Side-chain substitutions in a nanobody against a DUF3892 protein

The nanobody covered a stretch of β-strands and the neighbouring C-terminal tail of its target, a DUF3892 domain-containing protein from Actinomycetes. The strands presented valine and leucine among more polar side chains, while the tail offered another leucine and exposed backbone. All structures and binding outcomes described here were predicted by computer, and none was measured.

Target sequence: MAEYEIVCTVQTGCTAGGHILAVGRGGDVLRVDDVYTSMDNGDRYFTDADGRKAYVRKWACTCGVGTLKSAADATLRNNLDSLPLCG

Starting nanobody: EVQLVESGGRLVRTGGSLRLSCAASGRTSSIYATGWFRQAPGKEREVVAAIFPRYDLTWHADFVKGRFTISRDNAKNTVYLQMNSLKPEDTAVYYCAAADRPTRTDEGYDYWGQGTQVTVSS

The predicted pose of the binder on its target:
Amino acid sequence: MAEYEIVCTVQTGCTAGGHILAVGRGGDVLRVDDVYTSMDNGDRYFTDADGRKAYVRKWACTCGVGTLKSAADATLRNNLDSLPLCG
Amino acid sequence: EVQLVESGGRLVRTGGSLRLSCAASGRTSSIYATGWFRQAPGKEREVVAAIFPRYDLTWHADFVKGRFTISRDNAKNTVYLQMNSLKPEDTAVYYCAAADRPTRTDEGYDYWGQGTQVTVSS
Repeated sequence: MAEYEIVCTVQTGCTAGGHILAVGRGGDVLRVDDVYTSMDNGDRYFTDADGRKAYVRKWACTCGVGTLKSAADATLRNNLDSLPLCG
Repeated sequence: EVQLVESGGRLVRTGGSLRLSCAASGRTSSIYATGWFRQAPGKEREVVAAIFPRYDLTWHADFVKGRFTISRDNAKNTVYLQMNSLKPEDTAVYYCAAADRPTRTDEGYDYWGQGTQVTVSS
């Protein structure tokens, strides 16, 4: 089991305002499907702002696509939505 | 800058297939993402599919999944939309658009083609 910090996201627009297609960790960009597989194997994903971690969960966008979202205890600052887009 | 030209739109029968092309010219090395969008009369424009060449990443809207496929030529100057199992509700003007920087929404696509009409008859 490992814990990985997400540092950026790749996103697309949709009727729900957009959703995450991929995330950056440790210099790699992983597709949401690969993150789901990693999480199913016991790995955890988080974002970090000022030393406060927010863990990531699977989420279903209302547009019908599986994506990722910060857990309910995330703040505005340590939330996936606060990350820069991957370059 | 980047110029985009769509081609391939035409009249086809329900169940038919069609391939749209989006030829890019200009500063094509700056393209971060290329997307296909469509707009039917009286409806809002909607994203159909997108391709992100740096990550070899493609995305398709749920309403076209399994029927449409976005792809890119190895030369990196042309993006395609292969459209199979066409339905009358796919009738629309199809646009390709490009973003030269990361974007969260379709509003970050600053370069647009002129559009190509696809009409699917019963």

At the outset, the nanobody's CDR2 loop laid Phe52, Tyr55, Leu57 and Trp59 across the strands. Its Tyr32 in CDR1, Arg54 in CDR2, and Pro102 and Arg104 in CDR3 met the tail. Each variant was made from, and compared with, the best design up to that point, called the working design. All mutations were in the nanobody.

1. Trp59→Leu + Pro102→Met. Trp59 lay against the target's Thr12, His19 and Leu21 and hydrogen-bonded to that histidine, while Pro102 rested on target Leu85. Computed binding fell sharply. The variant could not be placed reliably on the target, and either mutation might have been responsible.

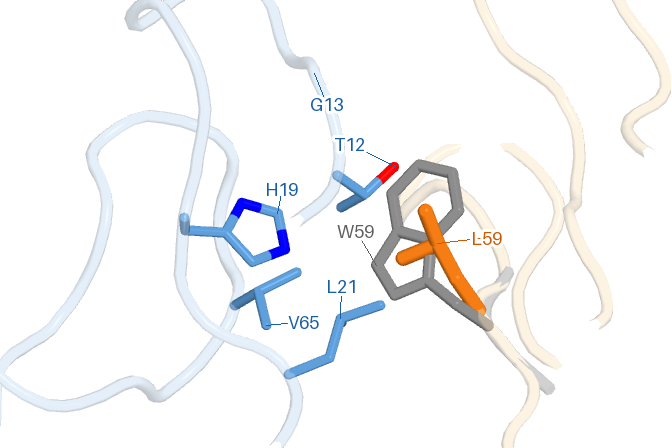
Trp59→Leu overlaid on the earlier pose near target Thr12, His19 and Leu21, with the old side chain gray, the new one orange and target residues blue. In every panel, a dashed line is a polar contact in that particular model; the discussion ignores those that don't recur across predictions.

2. Phe52→Arg. The phenyl ring sat on the target's Val10 and Leu21. Predicted affinity was much lower, and no dependable structure emerged. Arginine probably brought its charge onto a nonpolar patch that could not repay the cost of shedding water.

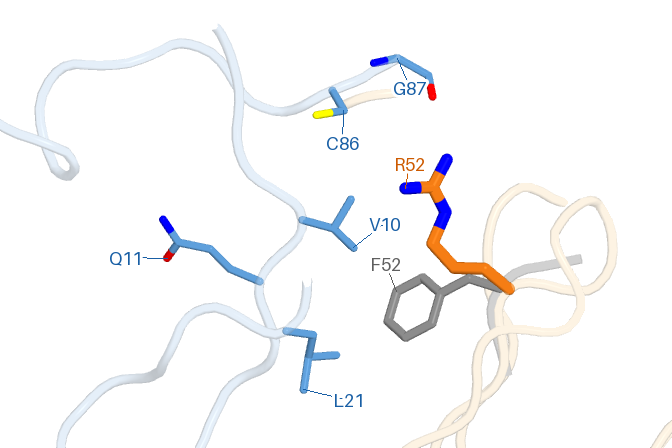
Phe52→Arg overlaid on the earlier pose, with target Val10, Gln11 and Leu21.

3. Tyr55→Asn. Tyrosine touched the target's Val10 and Val29 and hydrogen-bonded to the backbone of its terminal Gly87. The modelled interaction became far weaker, leaving the binding geometry uncertain. Asparagine can form hydrogen bonds too, but was presumably too short and polar to cover the valines.

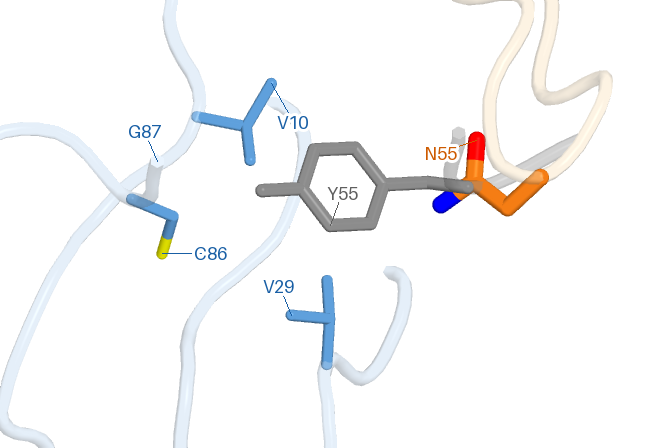
Tyr55→Asn overlaid on the earlier pose, with target Val10, Val29 and Gly87.

4. Phe52→Leu + Pro102→Ala. Phe52 covered target Val10 and Leu21, and Pro102 met target Leu85. This pair was predicted to bind much worse and gave no trustworthy pose. Both replacements were nonpolar, which suggested that shape or size mattered at one site at least.

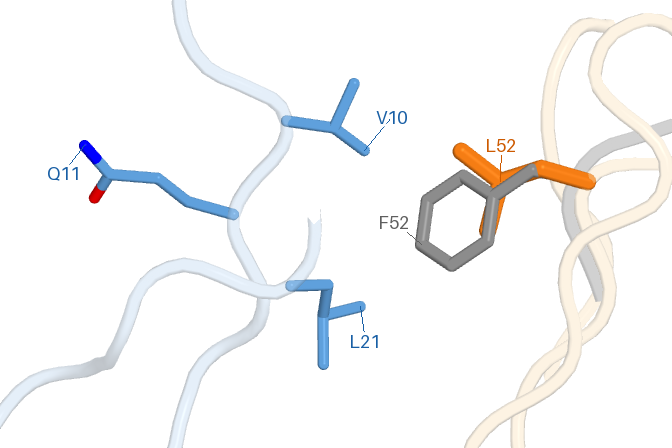
Phe52→Leu overlaid on the earlier pose, beside target Val10, Gln11 and Leu21.

5. Pro102→Leu. Here the CDR3 proline against target Leu85 was changed alone. Computed binding dropped steeply, and the new contacts could not be established. Proline's ring restricts the backbone, so it may have held CDR3 in a shape that leucine could not maintain.

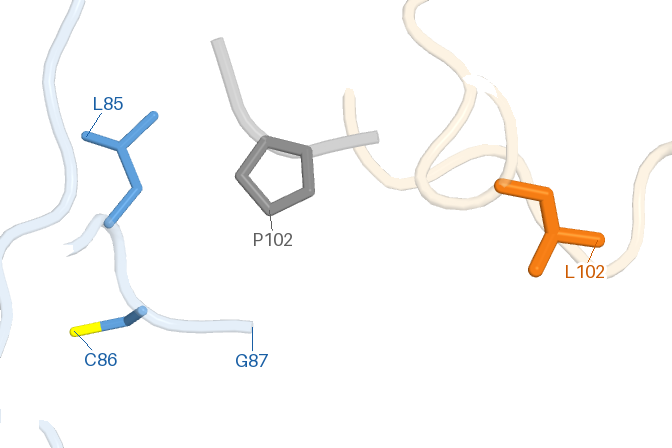
Pro102→Leu overlaid on the earlier pose, beside target Leu85, Cys86 and Gly87.

6. Tyr55→Trp + Arg104→Ala. Tyr55 contacted target Val10, Val29 and Gly87. Arg104 lay along target Gln11 and Leu85, hydrogen-bonded to the backbone of Leu83, and paired its own backbone with that of Gly13. Predicted affinity was higher, and this became the working design. Trp55 gave up the tyrosine's hydrogen bond but kept the valines and pressed against target Cys86 and Gly87. Ala104 retained only Leu85, and nanobody Arg54 slipped off Gly87. The broader indole ring may have outweighed these losses, although the mutations were not tested separately.

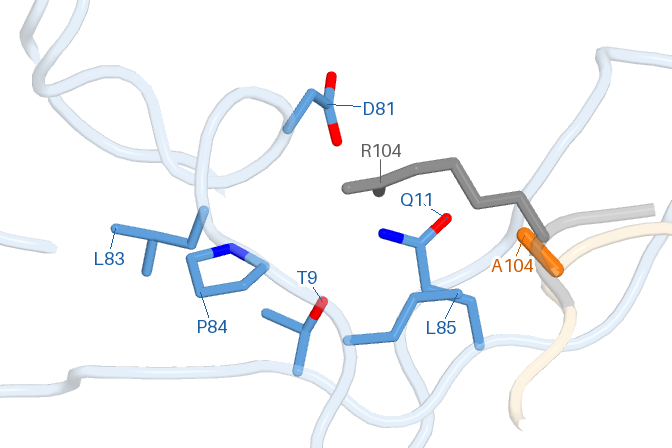
Arg104→Ala, shown with target Gln11, Leu83 and Leu85.

7. Thr103→Ile. This CDR3 threonine only grazed the target's Gln11 and Leu85. The modelled interaction grew stronger, and the mutation was kept. Isoleucine touched the same residues just as lightly, so its own contacts did not explain the gain. Nearby, nanobody Asp106 settled against target Gly13 and Ala104 drew back from target Leu85, perhaps reflecting a small shift of the loop.

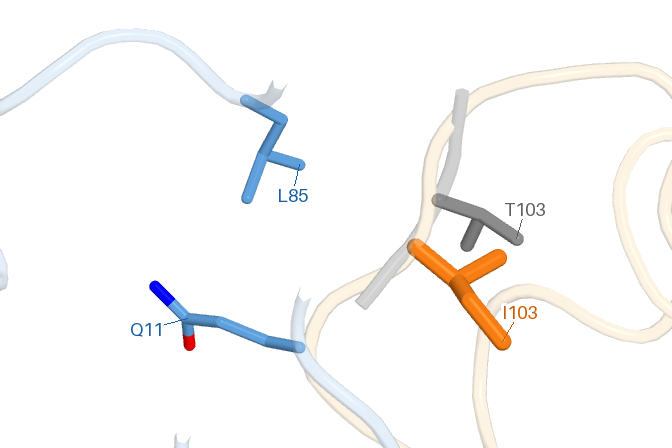
Thr103→Ile beside target Gln11 and Leu85.

8. Arg54→Tyr + Pro102→Thr. In the working design, Arg54 again lay against target Gly87 and hydrogen-bonded to its backbone, while Pro102 remained on target Leu85. Predicted affinity was far lower, with no credible arrangement of the complex. Losing the proline might have sufficed, as in variant 5, so the effect of Tyr54 remained unknown.

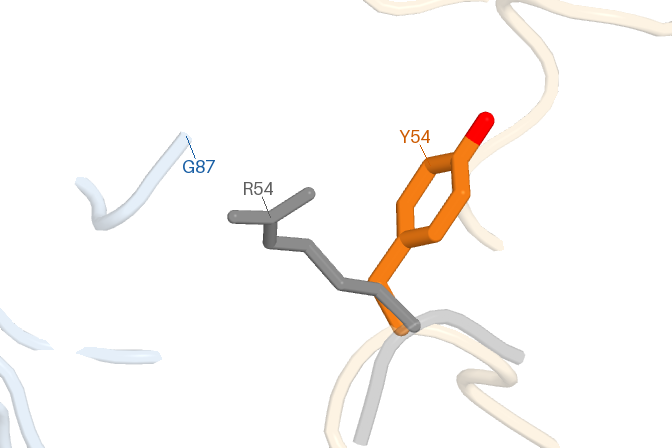
Arg54→Tyr overlaid on the earlier pose, next to target Gly87.

9. Phe52→Ser. The ring now touched the target's Thr12 as well as its Val10 and Leu21. Computed binding went down heavily. No reliable pose was obtained, but a small, polar serine would be expected to leave this largely nonpolar surface uncovered.

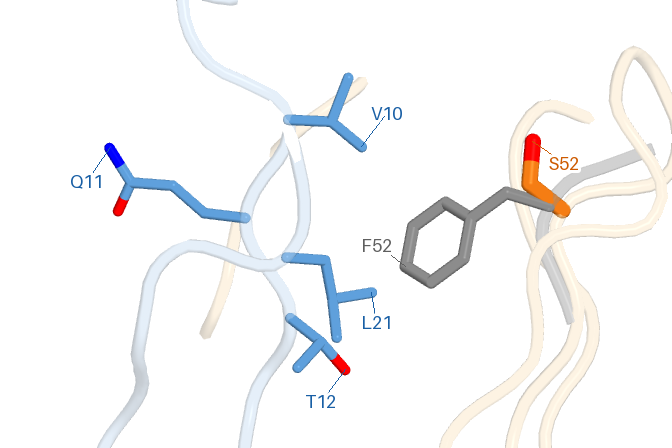
Phe52→Ser overlaid on the earlier pose, with target Val10, Thr12 and Leu21.

10. Trp59→Phe. The indole rested on target Thr12, Cys14, His19 and Leu21, by now without its hydrogen bond to the histidine. The variant was predicted to bind better and became the working design. Phe59 preserved all of this packing and also reached target Val65. The smaller ring apparently fitted the site more closely.

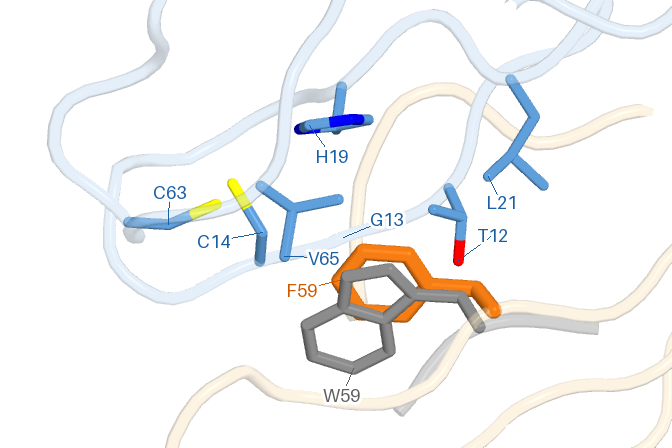
Trp59→Phe among target Thr12, Cys14, His19, Leu21 and Val65.

11. Phe59→Val. Phenylalanine spanned the target's Thr12, Cys14, His19, Leu21 and Val65. With valine, the modelled interaction was much weaker. Only Thr12 and Leu21 stayed in contact, suggesting that a short, branched side chain lacked the reach and flat face that this site favored.

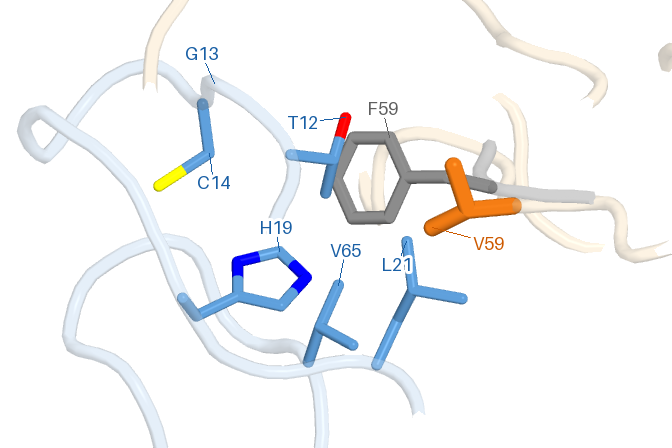
Phe59→Val, with target Thr12, Cys14, His19, Leu21 and Val65.

12. Trp55→Gln + Ile103→Trp. Trp55 bridged the target's Val10 and Val29 and its tail residues Cys86 and Gly87, whereas Ile103 merely brushed target Gln11 and Leu85. Computed binding fell a long way, and the pose was uncertain. A polar amide at position 55 recalled variant 3, though a bulky Trp103 could also have disturbed CDR3.

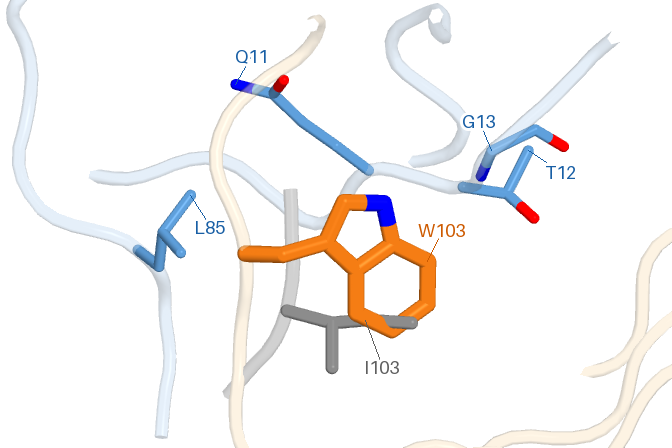
Ile103→Trp near target Gln11, Thr12, Gly13 and Leu85.

13. Ala104→Arg + Gly108→Asp. Ala104 made only glancing contacts, including with target Gln11, Gly13 and Leu85, and Gly108, also in CDR3, had no lasting partner on the target. Computed binding went up, and both mutations were carried forward. The restored arginine lay against Leu85 and hydrogen-bonded to the backbones of target Asp81 and Leu83, while Asp108 made no persistent contact. Arginine's reach was thus the likelier cause, but an indirect effect of the aspartate could not be excluded.

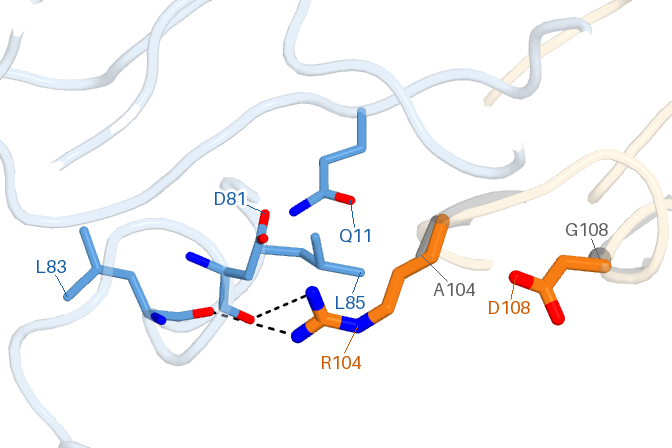
Ala104→Arg + Gly108→Asp, with target Gln11, Asp81, Leu83 and Leu85.

14. Leu57→Ile. This CDR2 leucine touched the target's Val10, Leu21, Ala22 and Arg31. Predicted affinity was essentially unchanged, and leucine was retained. Isoleucine kept only Leu21 and Arg31, but the backbone of nanobody Trp55 gained a hydrogen bond to that arginine, which may have offset the lost packing.

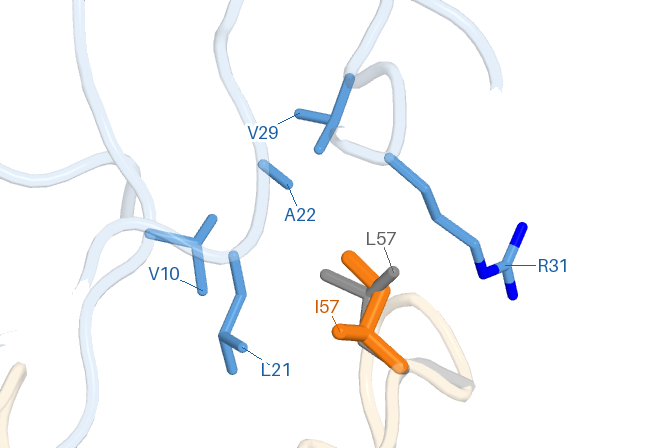
Leu57→Ile beside target Val10, Leu21, Ala22 and Arg31.

15. Phe59→Leu + Pro102→Asp. Phe59 occupied the site around target His19, Leu21 and Val65, and Pro102 leaned on target Leu85. The variant was predicted to bind far worse and had no well-defined placement. Removing the aromatic ring and putting a charge in place of proline were both plausible causes.

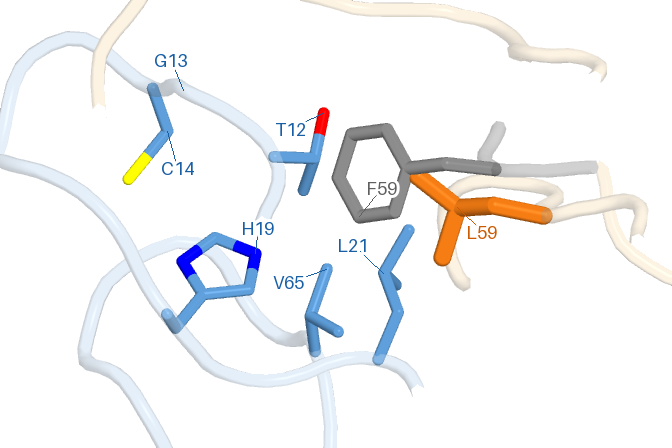
Phe59→Leu, with target Thr12, Cys14, His19, Leu21 and Val65.

16. Trp55→Met + Leu57→Phe. Both original residues touched target Val10, with Trp55 extending to the target's Val29 and tail, and Leu57 to its Leu21, Ala22 and Arg31. The modelled interaction weakened greatly. Met55 held only Val10, and Phe57 lost that valine while keeping the rest. Nanobody Phe52 and Arg54 also lost their packing against target Thr12 and Gly87, respectively. The pair seemed to loosen much of CDR2, even though both new residues were hydrophobic.

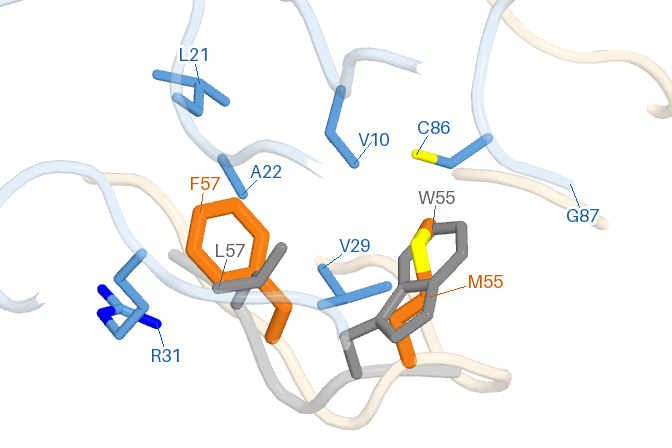
Trp55→Met + Leu57→Phe, with target Val10, Leu21, Val29, Arg31 and Gly87.

17. Leu57→Asp. Leucine lay among the target's Val10, Leu21, Ala22 and Arg31. Predicted affinity was much lower, and no convincing complex was obtained. Aspartate could in principle pair with Arg31, but burying a carboxylate beside the nonpolar residues probably cost more than such a pairing could return.

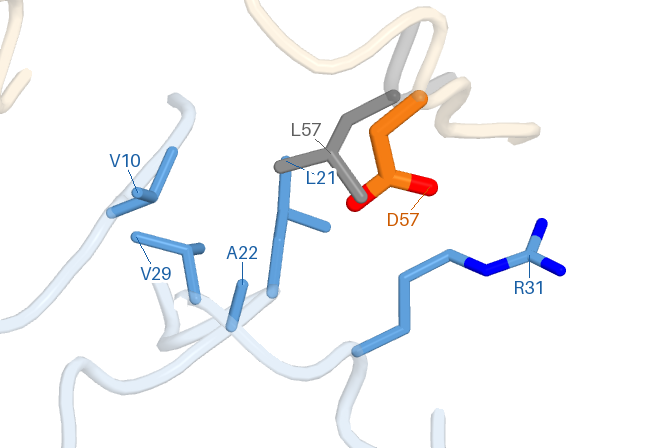
Leu57→Asp near target Val10, Leu21, Ala22 and Arg31.

18. Phe52→Trp + Arg104→Val. Phe52 covered target Val10, Thr12 and Leu21, while Arg104 engaged target Asp81, Leu83 and Leu85. Computed binding went down. Trp52 kept the same partners, and Val104 stayed on Leu85 but exchanged the arginine's hydrogen bonds for a backbone bond to target Gly13. Nanobody Phe59 lost target His19, and Asp106 came away from Gly13. Either crowding by the larger ring or the missing arginine might have accounted for the decline.

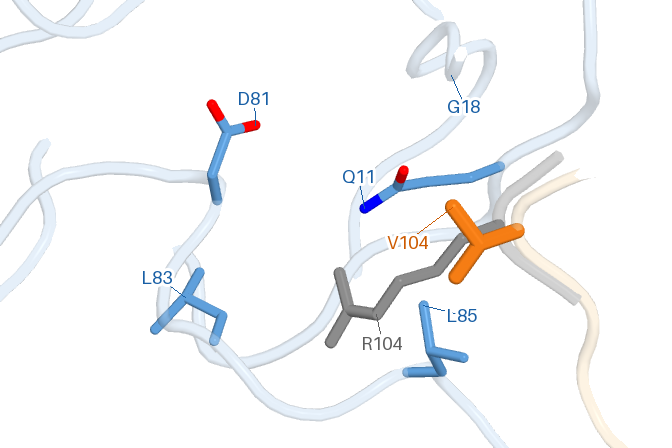
Arg104→Val, shown with target Gln11, Asp81, Leu83 and Leu85.

19. Phe52→Tyr + Thr105→Ser. Phe52 sat on target Val10, Thr12 and Leu21, and Thr105 in CDR3 skimmed target Gly13, Gly17 and Gly18. The variant was predicted to bind about equally well, so the working design stood. Tyr52 stayed on Val10 and Leu21 and hydrogen-bonded to Thr12 and the backbone of target Gln11, while Ser105 remained peripheral. The new bonds may only have repaid the cost of taking the hydroxyl out of water.

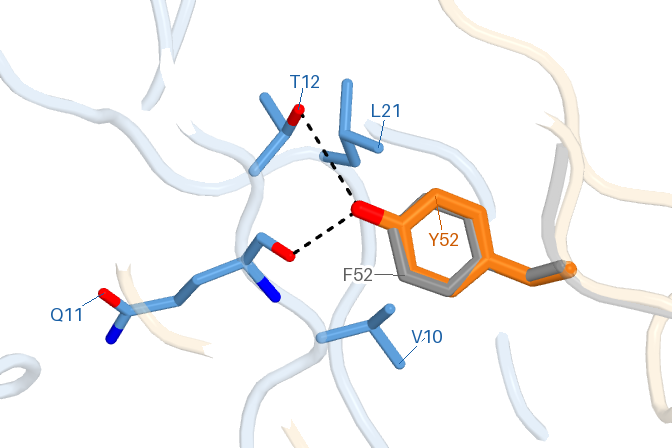
Phe52→Tyr beside target Val10, Gln11, Thr12 and Leu21.

The best design of the series was variant 13, which was predicted to bind far better than the starting nanobody. It differed from the start by Tyr55→Trp + Trp59→Phe + Thr103→Ile + Gly108→Asp, position 104 having returned to arginine.

Final nanobody: EVQLVESGGRLVRTGGSLRLSCAASGRTSSIYATGWFRQAPGKEREVVAAIFPRWDLTFHADFVKGRFTISRDNAKNTVYLQMNSLKPEDTAVYYCAAADRPIRTDEDYDYWGQGTQVTVSS

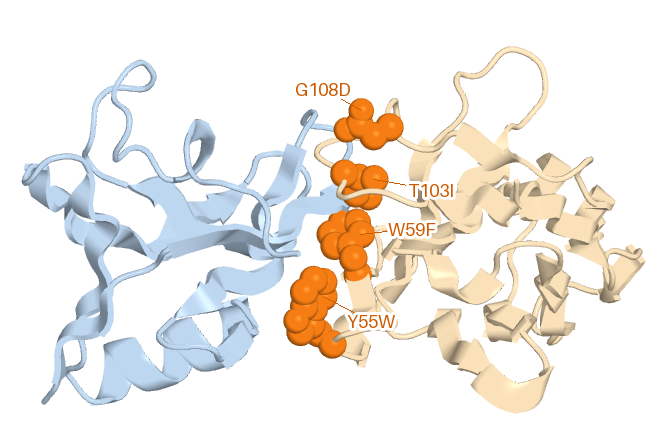
The final complex, with the target pale blue, the nanobody pale orange and side chains that differ from the start as orange spheres.

Against this target, the predictions favored a closely fitted hydrophobic CDR2 over the strand surface around target Val10 and Leu21. Nanobody position 52 did best with a six-membered aromatic ring, with tyrosine apparently tolerated in place of phenylalanine. Position 55 suited a large aromatic residue, tryptophan in the best design, linking the target's valines to its tail. Position 57 accepted leucine or isoleucine. At position 59, phenylalanine surpassed both the larger tryptophan and the smaller valine, so fit seemed to count for more than bulk.

In CDR3, the predictions favored Pro102 against target Leu85, isoleucine over threonine at position 103, and Arg104 reaching the target backbone at Asp81 and Leu83, although the arginine's gain was seen only together with Asp108. Nanobody Tyr32 and Arg54 added hydrogen bonds to the backbone of the tail. The changes to avoid, by the same predictions, were small polar or charged side chains in the hydrophobic CDR2 cluster, loss of the aromatic rings at 52, 55 or 59, and replacement of Pro102. Every variant lacking that proline had much lower computed binding, though only leucine was tested there alone.